The target is the Phage-Barnase-EndoU-ColicinE5/D-RelE like nuclease 2 domain-containing protein from the Parcubacteria group.

Target sequence: MFDNNTHCPYYWIKERFVSPFGTIELTAEREKHIVLFHPEVRGQRKHVNATLAEPEVIRRSRFDPKVFILYRMISQGKYLAVVVKTNHRNFILTAYLTRNIQQS

Starting binder: SKELDREIERRTREFFERTKNSSSFMSLLVAFINNFVKRLGSQEERALRETRIYDRYQSLHKENGLPFNQ

Predicted complex (target, then binder):
Amino acid sequence: MFDNNTHCPYYWIKERFVSPFGTIELTAEREKHIVLFHPEVRGQRKHVNATLAEPEVIRRSRFDPKVFILYRMISQGKYLAVVVKTNHRNFILTAYLTRNIQQS
Amino acid sequence: SKELDREIERRTREFFERTKNSSSFMSLLVAFINNFVKRLGSQEERALRETRIYDRYQSLHKENGLPFNQ
Repeated sequence: MFDNNTHCPYYWIKERFVSPFGTIELTAEREKHIVLFHPEVRGQRKHVNATLAEPEVIRRSRFDPKVFILYRMISQGKYLAVVVKTNHRNFILTAYLTRNIQQS
Repeated sequence: SKELDREIERRTREFFERTKNSSSFMSLLVAFINNFVKRLGSQEERALRETRIYDRYQSLHKENGLPFNQ
């Protein structure tokens, strides 16, 4: 039972996205993690789709060579970052809003 | 770094032992993770450590036959 989901429309579901890496999956477990730690991403489903399909910047993580961060501006000076793990299957690890996409 | 990875493992295991039987372990986990990562330098590093600690805590529940749903 989702006791604290009273103000947001349900928009995080198990889903597949098109991207430069091919198909990227979002699992219910990853969606729950994002909601718990990055509630500001709620309601940004269109931006998640756009960021994965047409990222403005792609950076490889300094911390894991199989992880990439895809960025797209969603409003003035604010970017959506979608973190993707690439391996046999590609999936969203997490997502967050940021004003800083520099430094790799 | 390997040193940070060992520290994450040690502190996550200790936290698991203290909280595994708590009915509030999810809110405690969120607070634990947020406190752990708040001083890390970049949002990328914070986000990756968040996922790692969360996944490790979940694995500890599974390894011990404990439910993780709340």

Nothing here is measured: every structure and every effect on binding is a model's prediction.

Q: Our first template is the starting binder. Its Glu44, in helix 3, hydrogen-bonds to the target's Ser61 and Arg62 backbone and lies against Phe63 and Ile69. What is the verdict on E44R?

A: Unfavorable: predicted binding is weaker. Arginine gives up those contacts and only grazes the target's Tyr71 and Tyr96. A long, positive side chain probably fits poorly beside the target's Arg62.

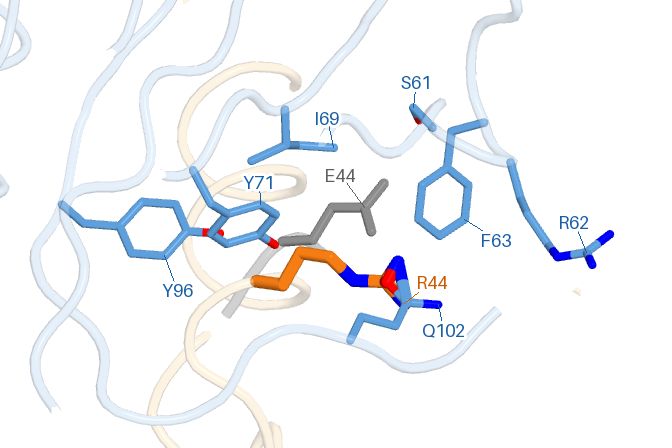
E44R in close-up, with the old side chain gray, the new one orange and target residues, including Ser61, Arg62 and Phe63, blue. Here and below, any dashes link polar atoms that lie close in one sampled model; the text counts only contacts that most of the models share.

Q: Binder Gln58, further along helix 3, hydrogen-bonds to the target's Glu29. Should we worry about Q58K?

A: No, modelled binding stays about level, and we keep the template. Lysine forms a salt bridge with Glu29, perhaps just trading one polar contact for another of similar worth.

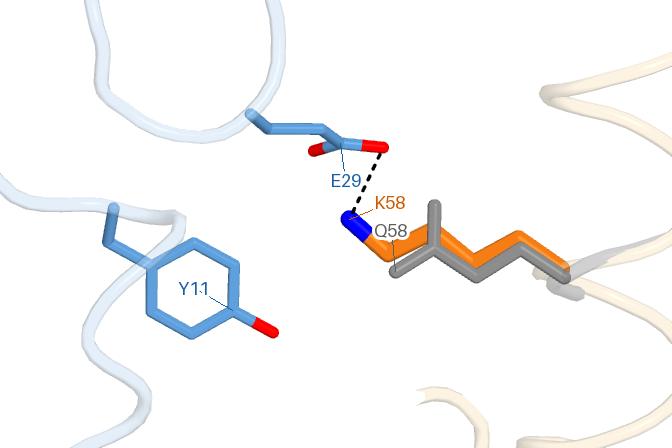
Q58K with target Tyr11 and Glu29.

Q: Binder Glu44 meets the target's loop from Ser61 to Phe63, while binder Tyr54 rests on the target's His33, Leu36 and Phe37. Would E44V+Y54L bind any differently?

A: Yes, far more weakly by prediction, with no reliable placement on the target. Valine lacks a hydrogen-bonding side chain and leucine offers less surface than tyrosine, but we cannot divide the blame.

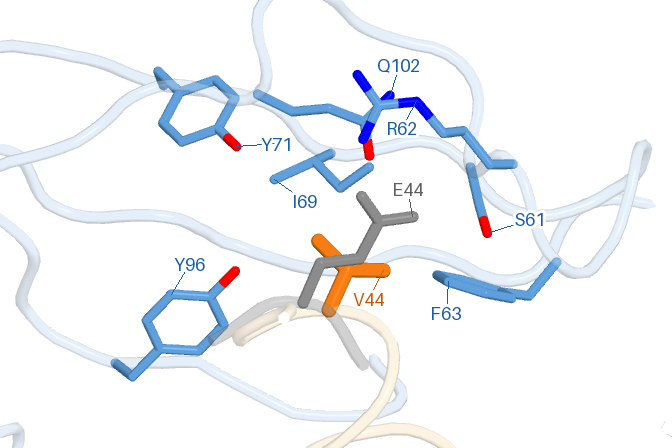
E44V with target Ser61, Arg62, Phe63 and Ile69.

Q: In binder helix 3, Ala47 touches the target's Tyr96, and Glu50 lies against the target's Phe37 and hydrogen-bonds to His38. Does A47L+E50D leave binding unchanged?

A: No, predicted binding falls sharply, and the model finds no convincing complex. Leucine may crowd Tyr96, or the shorter aspartate may fall short of His38.

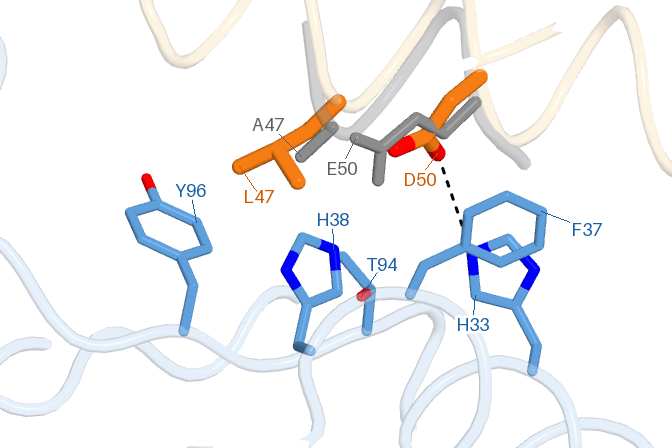
A47L+E50D with target Phe37, His38 and Tyr96.

Q: Binder Gln43 opens helix 3, contacting the target's Tyr96 and hydrogen-bonding to Thr98 and the Leu97 backbone. Does Q43P impair binding?

A: No, it improves predicted binding, and this candidate becomes the template. Proline keeps only the Tyr96 contact. However, binder Glu44 gains a salt bridge to the target's Arg62 and contact with Gln102, while binder Leu48 reaches the target's Val67. Proline suits the first turn of a helix and may help seat its neighbors.

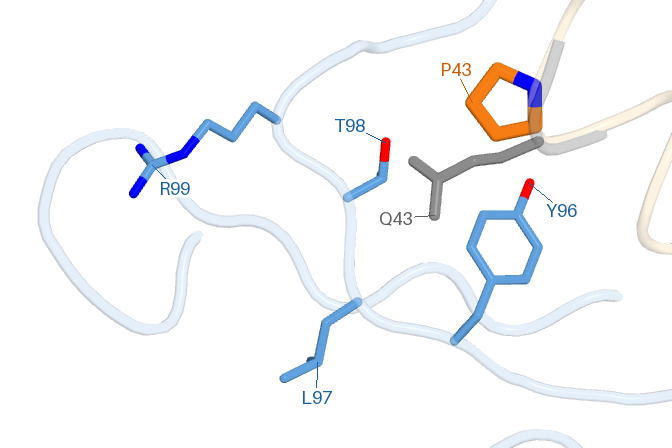
Q43P with target Tyr96, Leu97 and Thr98.

Q: Binder Glu45 lies against the target's Phe63, and binder Glu50 engages the target's Phe37 and His38. What is the verdict on E45K+E50Q?

A: Strongly unfavorable in the model, although both new residues keep those contacts. Elsewhere, binder Asn34 and Leu48 lose the target's Phe37 and Val67, and binder Thr51 swaps packing for a hydrogen bond at the target's His33. Losing two negative charges and adding a positive one may matter, but neither replacement is isolated.

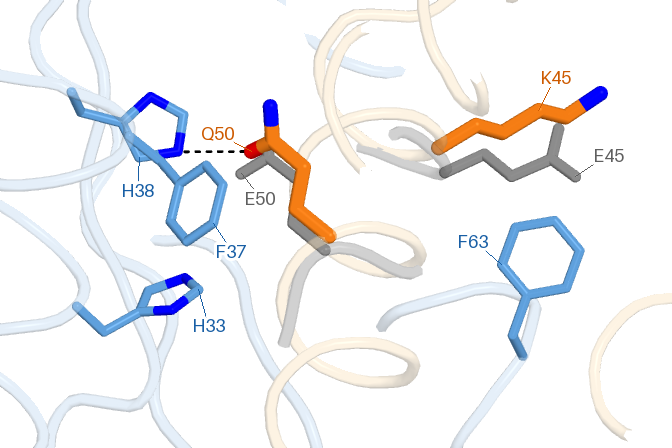
E45K+E50Q with target Phe37, His38 and Phe63.

Q: Take binder Glu50 alone, with its hydrogen bond to the target's His38. Is E50K cause for concern?

A: Yes, binding is predicted to worsen. Lysine touches the target's Phe37 and His38, but hydrogen-bonds to the Phe37 backbone instead. Binder Asn34, Pro43 and Leu48 all lose contacts, suggesting that the interface shifts.

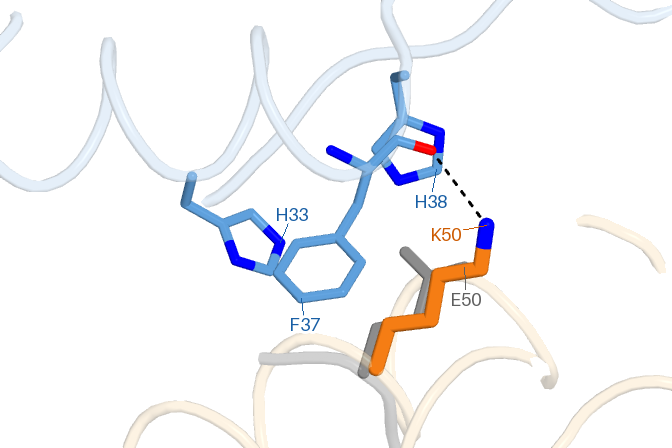
E50K with target His33, Phe37 and His38.

Q: Would E50A, at the same binder position facing the target's Phe37 and His38, bind differently from the template?

A: Yes, the prediction is far weaker, with no dependable binding arrangement. Alanine has neither reach nor a polar tip. That it fares worse than lysine suggests length matters here as well as charge.

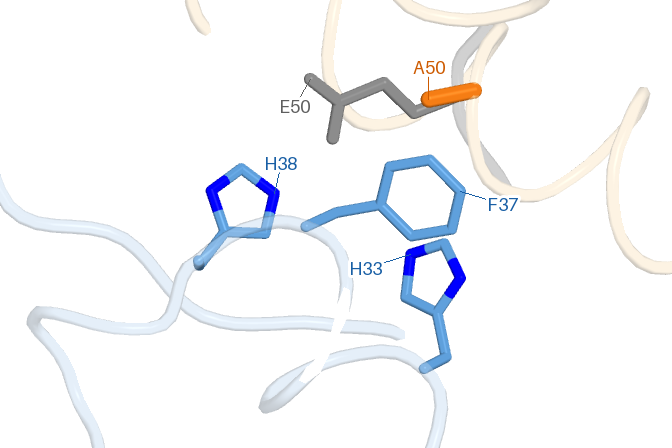
E50A with target His33, Phe37 and His38.

Q: Return to binder Gln58 and its hydrogen bond to the target's Glu29. Does Q58R leave binding unchanged?

A: No, computed binding goes up, and we adopt this template. Arginine lies against Glu29 and forms a salt bridge, though binder Asn34 loses its hold on the target's Phe37. Lysine bridged too, without benefit on the earlier template, so arginine's broad, flat tip may pair better with the carboxylate.

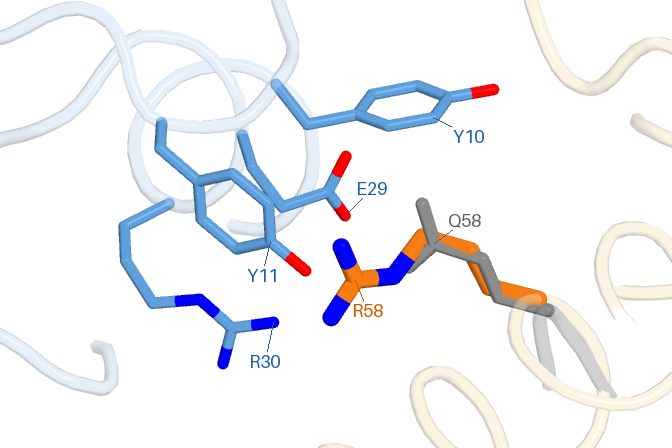
Q58R with target Tyr10, Tyr11, Glu29 and Arg30.

Q: Binder Val30, in helix 2, sits against the target's Leu36 and Phe37. Does V30T impair binding?

A: Yes, according to the model. Threonine keeps Phe37 but loses Leu36, and binder Asn34 regains Phe37 without making up the loss. Since threonine resembles valine in shape, the likely problem is a hydroxyl on a greasy patch.

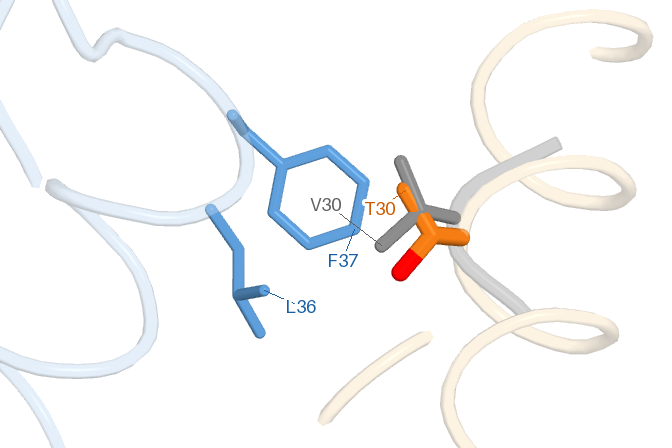
V30T with target Leu36 and Phe37.

Q: Binder Ala47 touches the target's Tyr96, and binder Glu50 bonds to the target's His38. What is the verdict on A47G+E50L?

A: Predicted binding is much weaker, and no trustworthy complex emerges. Leucine cannot make that hydrogen bond, and glycine tends to loosen helices. Given the other results at position 50, losing glutamate might be enough by itself.

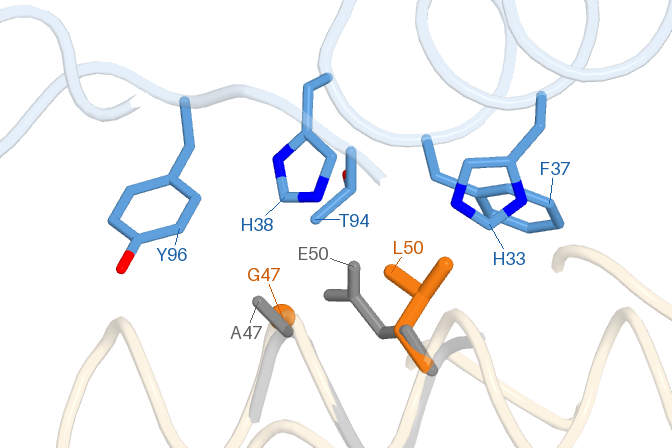
A47G+E50L with target Phe37, His38 and Tyr96.

Q: Binder Leu4, in helix 1, has no lasting contact with the target. Should L4I worry us?

A: No, it seems to leave predicted binding alone, and the template stands. Isoleucine stays clear of the target too. Binder Glu44 slips off the target's Phe63 and binder Asp55 eases away from the target's like-charged Glu29, with no evident net effect.

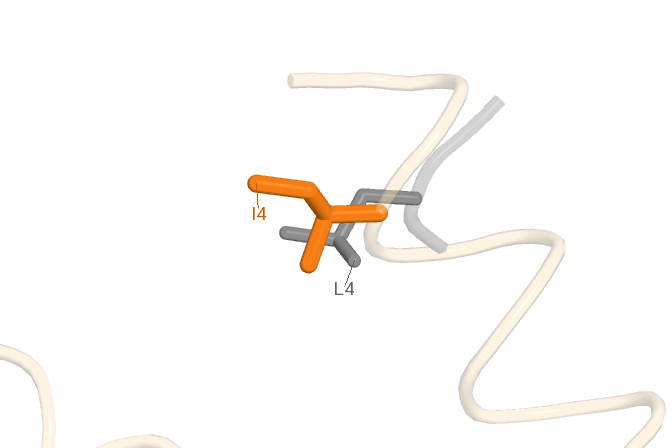
L4I, with no target residue near enough to draw.

Q: Binder Asn34, in helix 2, brushes the target's Phe37, and binder Asn69, in the tail, skims the target's Tyr10 and Lys32. Would N34M+N69R change binding?

A: Essentially not, says the model, so neither replacement is kept. Methionine settles against Phe37, while arginine finds no stable partner. The changes may each be minor, or they may cancel.

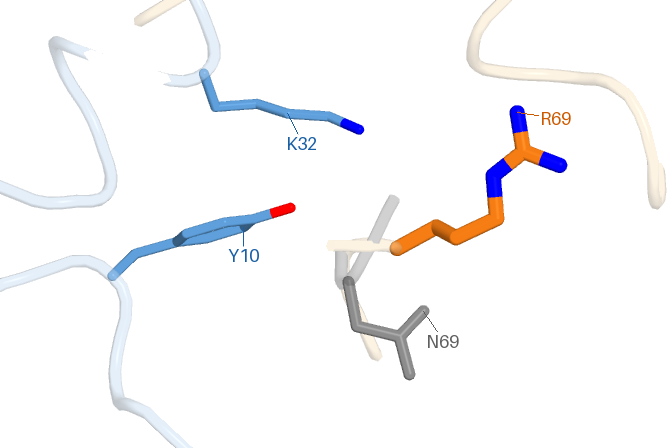
N69R with target Tyr10 and Lys32.

Q: Binder Met26, in helix 2, leans on the target's Leu36. Does M26I leave binding unchanged?

A: Yes, about unchanged in the prediction, and we keep methionine. Isoleucine also meets Leu36, so either hydrophobic side chain apparently serves. A new hydrogen bond from binder Arg52 to the target's Phe63 backbone brings no clear gain.

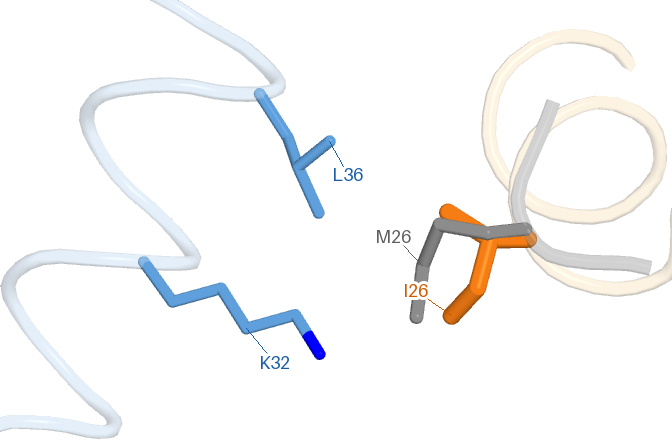
M26I with target Lys32 and Leu36.

Q: Binder Lys62, late in helix 3, has no regular partner on the target. Does K62R impair binding?

A: No, modelled binding is left intact, and the template stays. The new arginine keeps the charge and also lacks a partner. Binder Arg52 bonds to the target's Phe63 backbone and forms a salt bridge with the target's Asp64, again without apparent benefit.

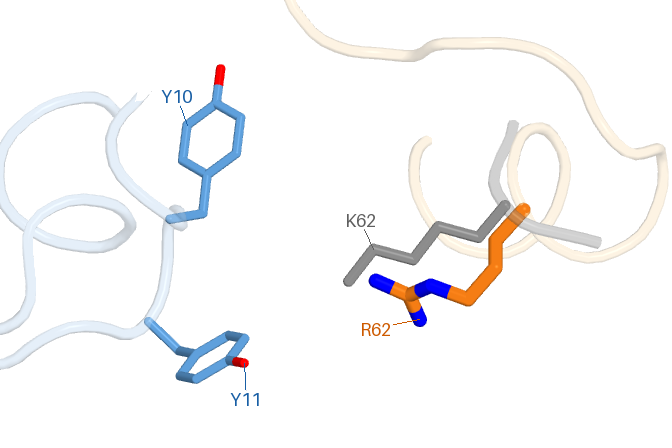
K62R with target Tyr10 and Tyr11.

Q: In the template, binder Arg52 in helix 3 makes no persistent target contact, while Phe68 in the binder's tail rests on the target's Tyr10. What is the verdict on R52Q+F68I?

A: Favorable: predicted binding is stronger, and both replacements enter the template. Neither new residue touches the target consistently, so the contacts do not explain the gain, and we cannot credit either one alone.

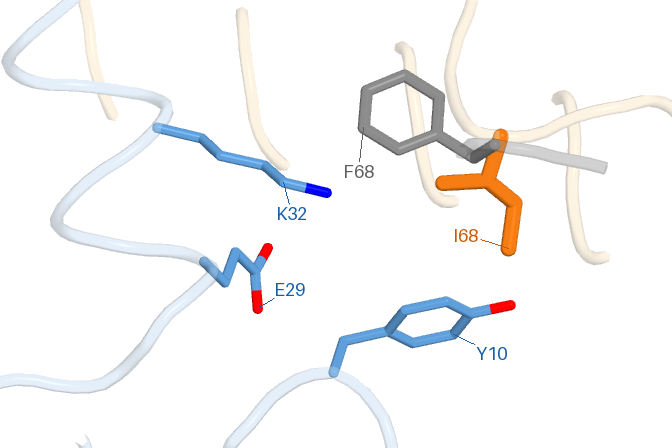
F68I with target Tyr10, Glu29 and Lys32.

Q: Binder Pro43 sits against the target's Tyr96. Need we worry about P43F?

A: Yes, computed binding worsens. Phenylalanine touches both Tyr96 and Thr98, and binder Glu44 recovers its hydrogen bond to the target's Ser61. But Glu44 loses the target's Gln102, and binder Leu48 loses the target's Val67. As with glutamine, more contact here seems to come at the expense of how the helix sits.

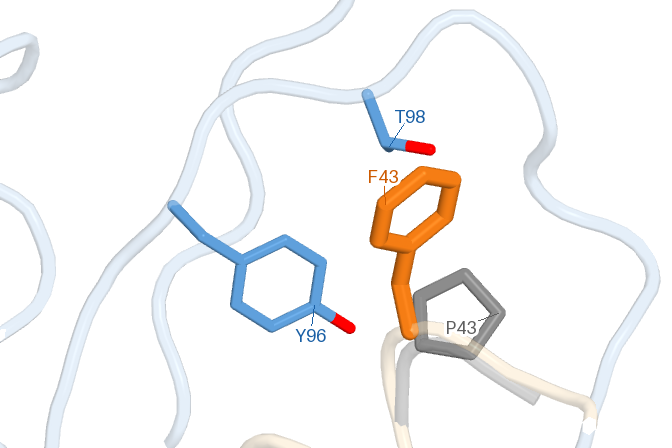
P43F with target Tyr96 and Thr98.

Q: Binder Ser42, in the loop just before helix 3, lightly touches the target's Arg62 and Phe63. Would S42N bind any differently?

A: Yes, more weakly in the model. Asparagine makes no sustained target contact. Binder Pro43 and Leu48 lose the target's Tyr96 and Val67, although binder Glu44 bonds to the target's Ser61. Serine may cap and position this helix better.

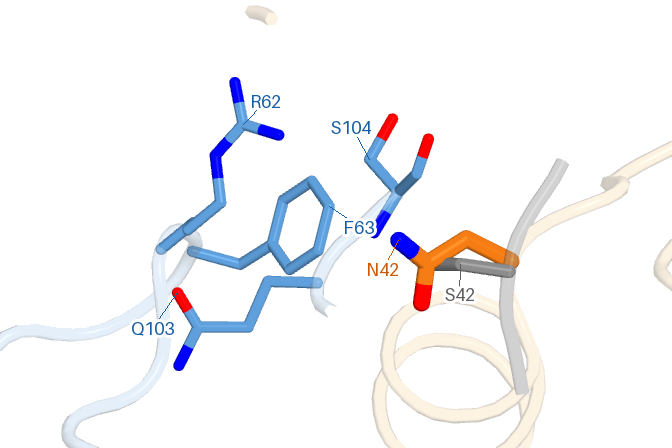
S42N with target Arg62, Phe63, Gln103 and Ser104.

The best design carries Q43P+R52Q+Q58R+F68I. Its predicted binding is far better than the starting binder's, and the model is confident of the interface.

Final binder: SKELDREIERRTREFFERTKNSSSFMSLLVAFINNFVKRLGSPEERALRETQIYDRYRSLHKENGLPINQ

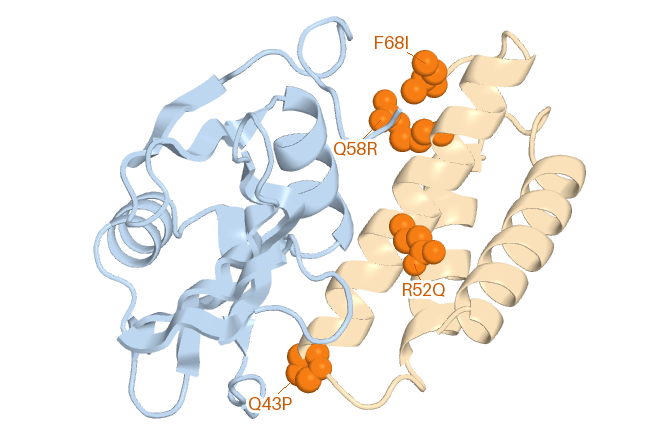
The final complex, with the target pale blue, the binder pale orange and side chains that differ from the start as orange spheres.

So what does this target want? The predictions favor an interface carried by binder helix 3, opening with Ser42 and Pro43. They favor glutamate at binder position 44 for the target's Arg62, glutamate at 50 for the target's Phe37 and His38, and arginine at 58 for the target's Glu29. Helix 2 supplies hydrophobic cover for the target's Leu36 and Phe37 through Met26, Val30 and Ile33.

The modelled interface also sets binder Ala47 against the target's Tyr96, Glu45 and Leu48 against Phe63, Thr51 and Tyr54 against His33, and Asp55 in a salt bridge with Arg30, though none of these is tested alone. Gln52 and Ile68 are favored only as a pair.

The predictions argue against replacing binder Glu44 or Glu50, putting a hydroxyl at position 30, or using asparagine at 42 or a bulky ring at 43. They also caution against assuming that an added contact will improve predicted binding.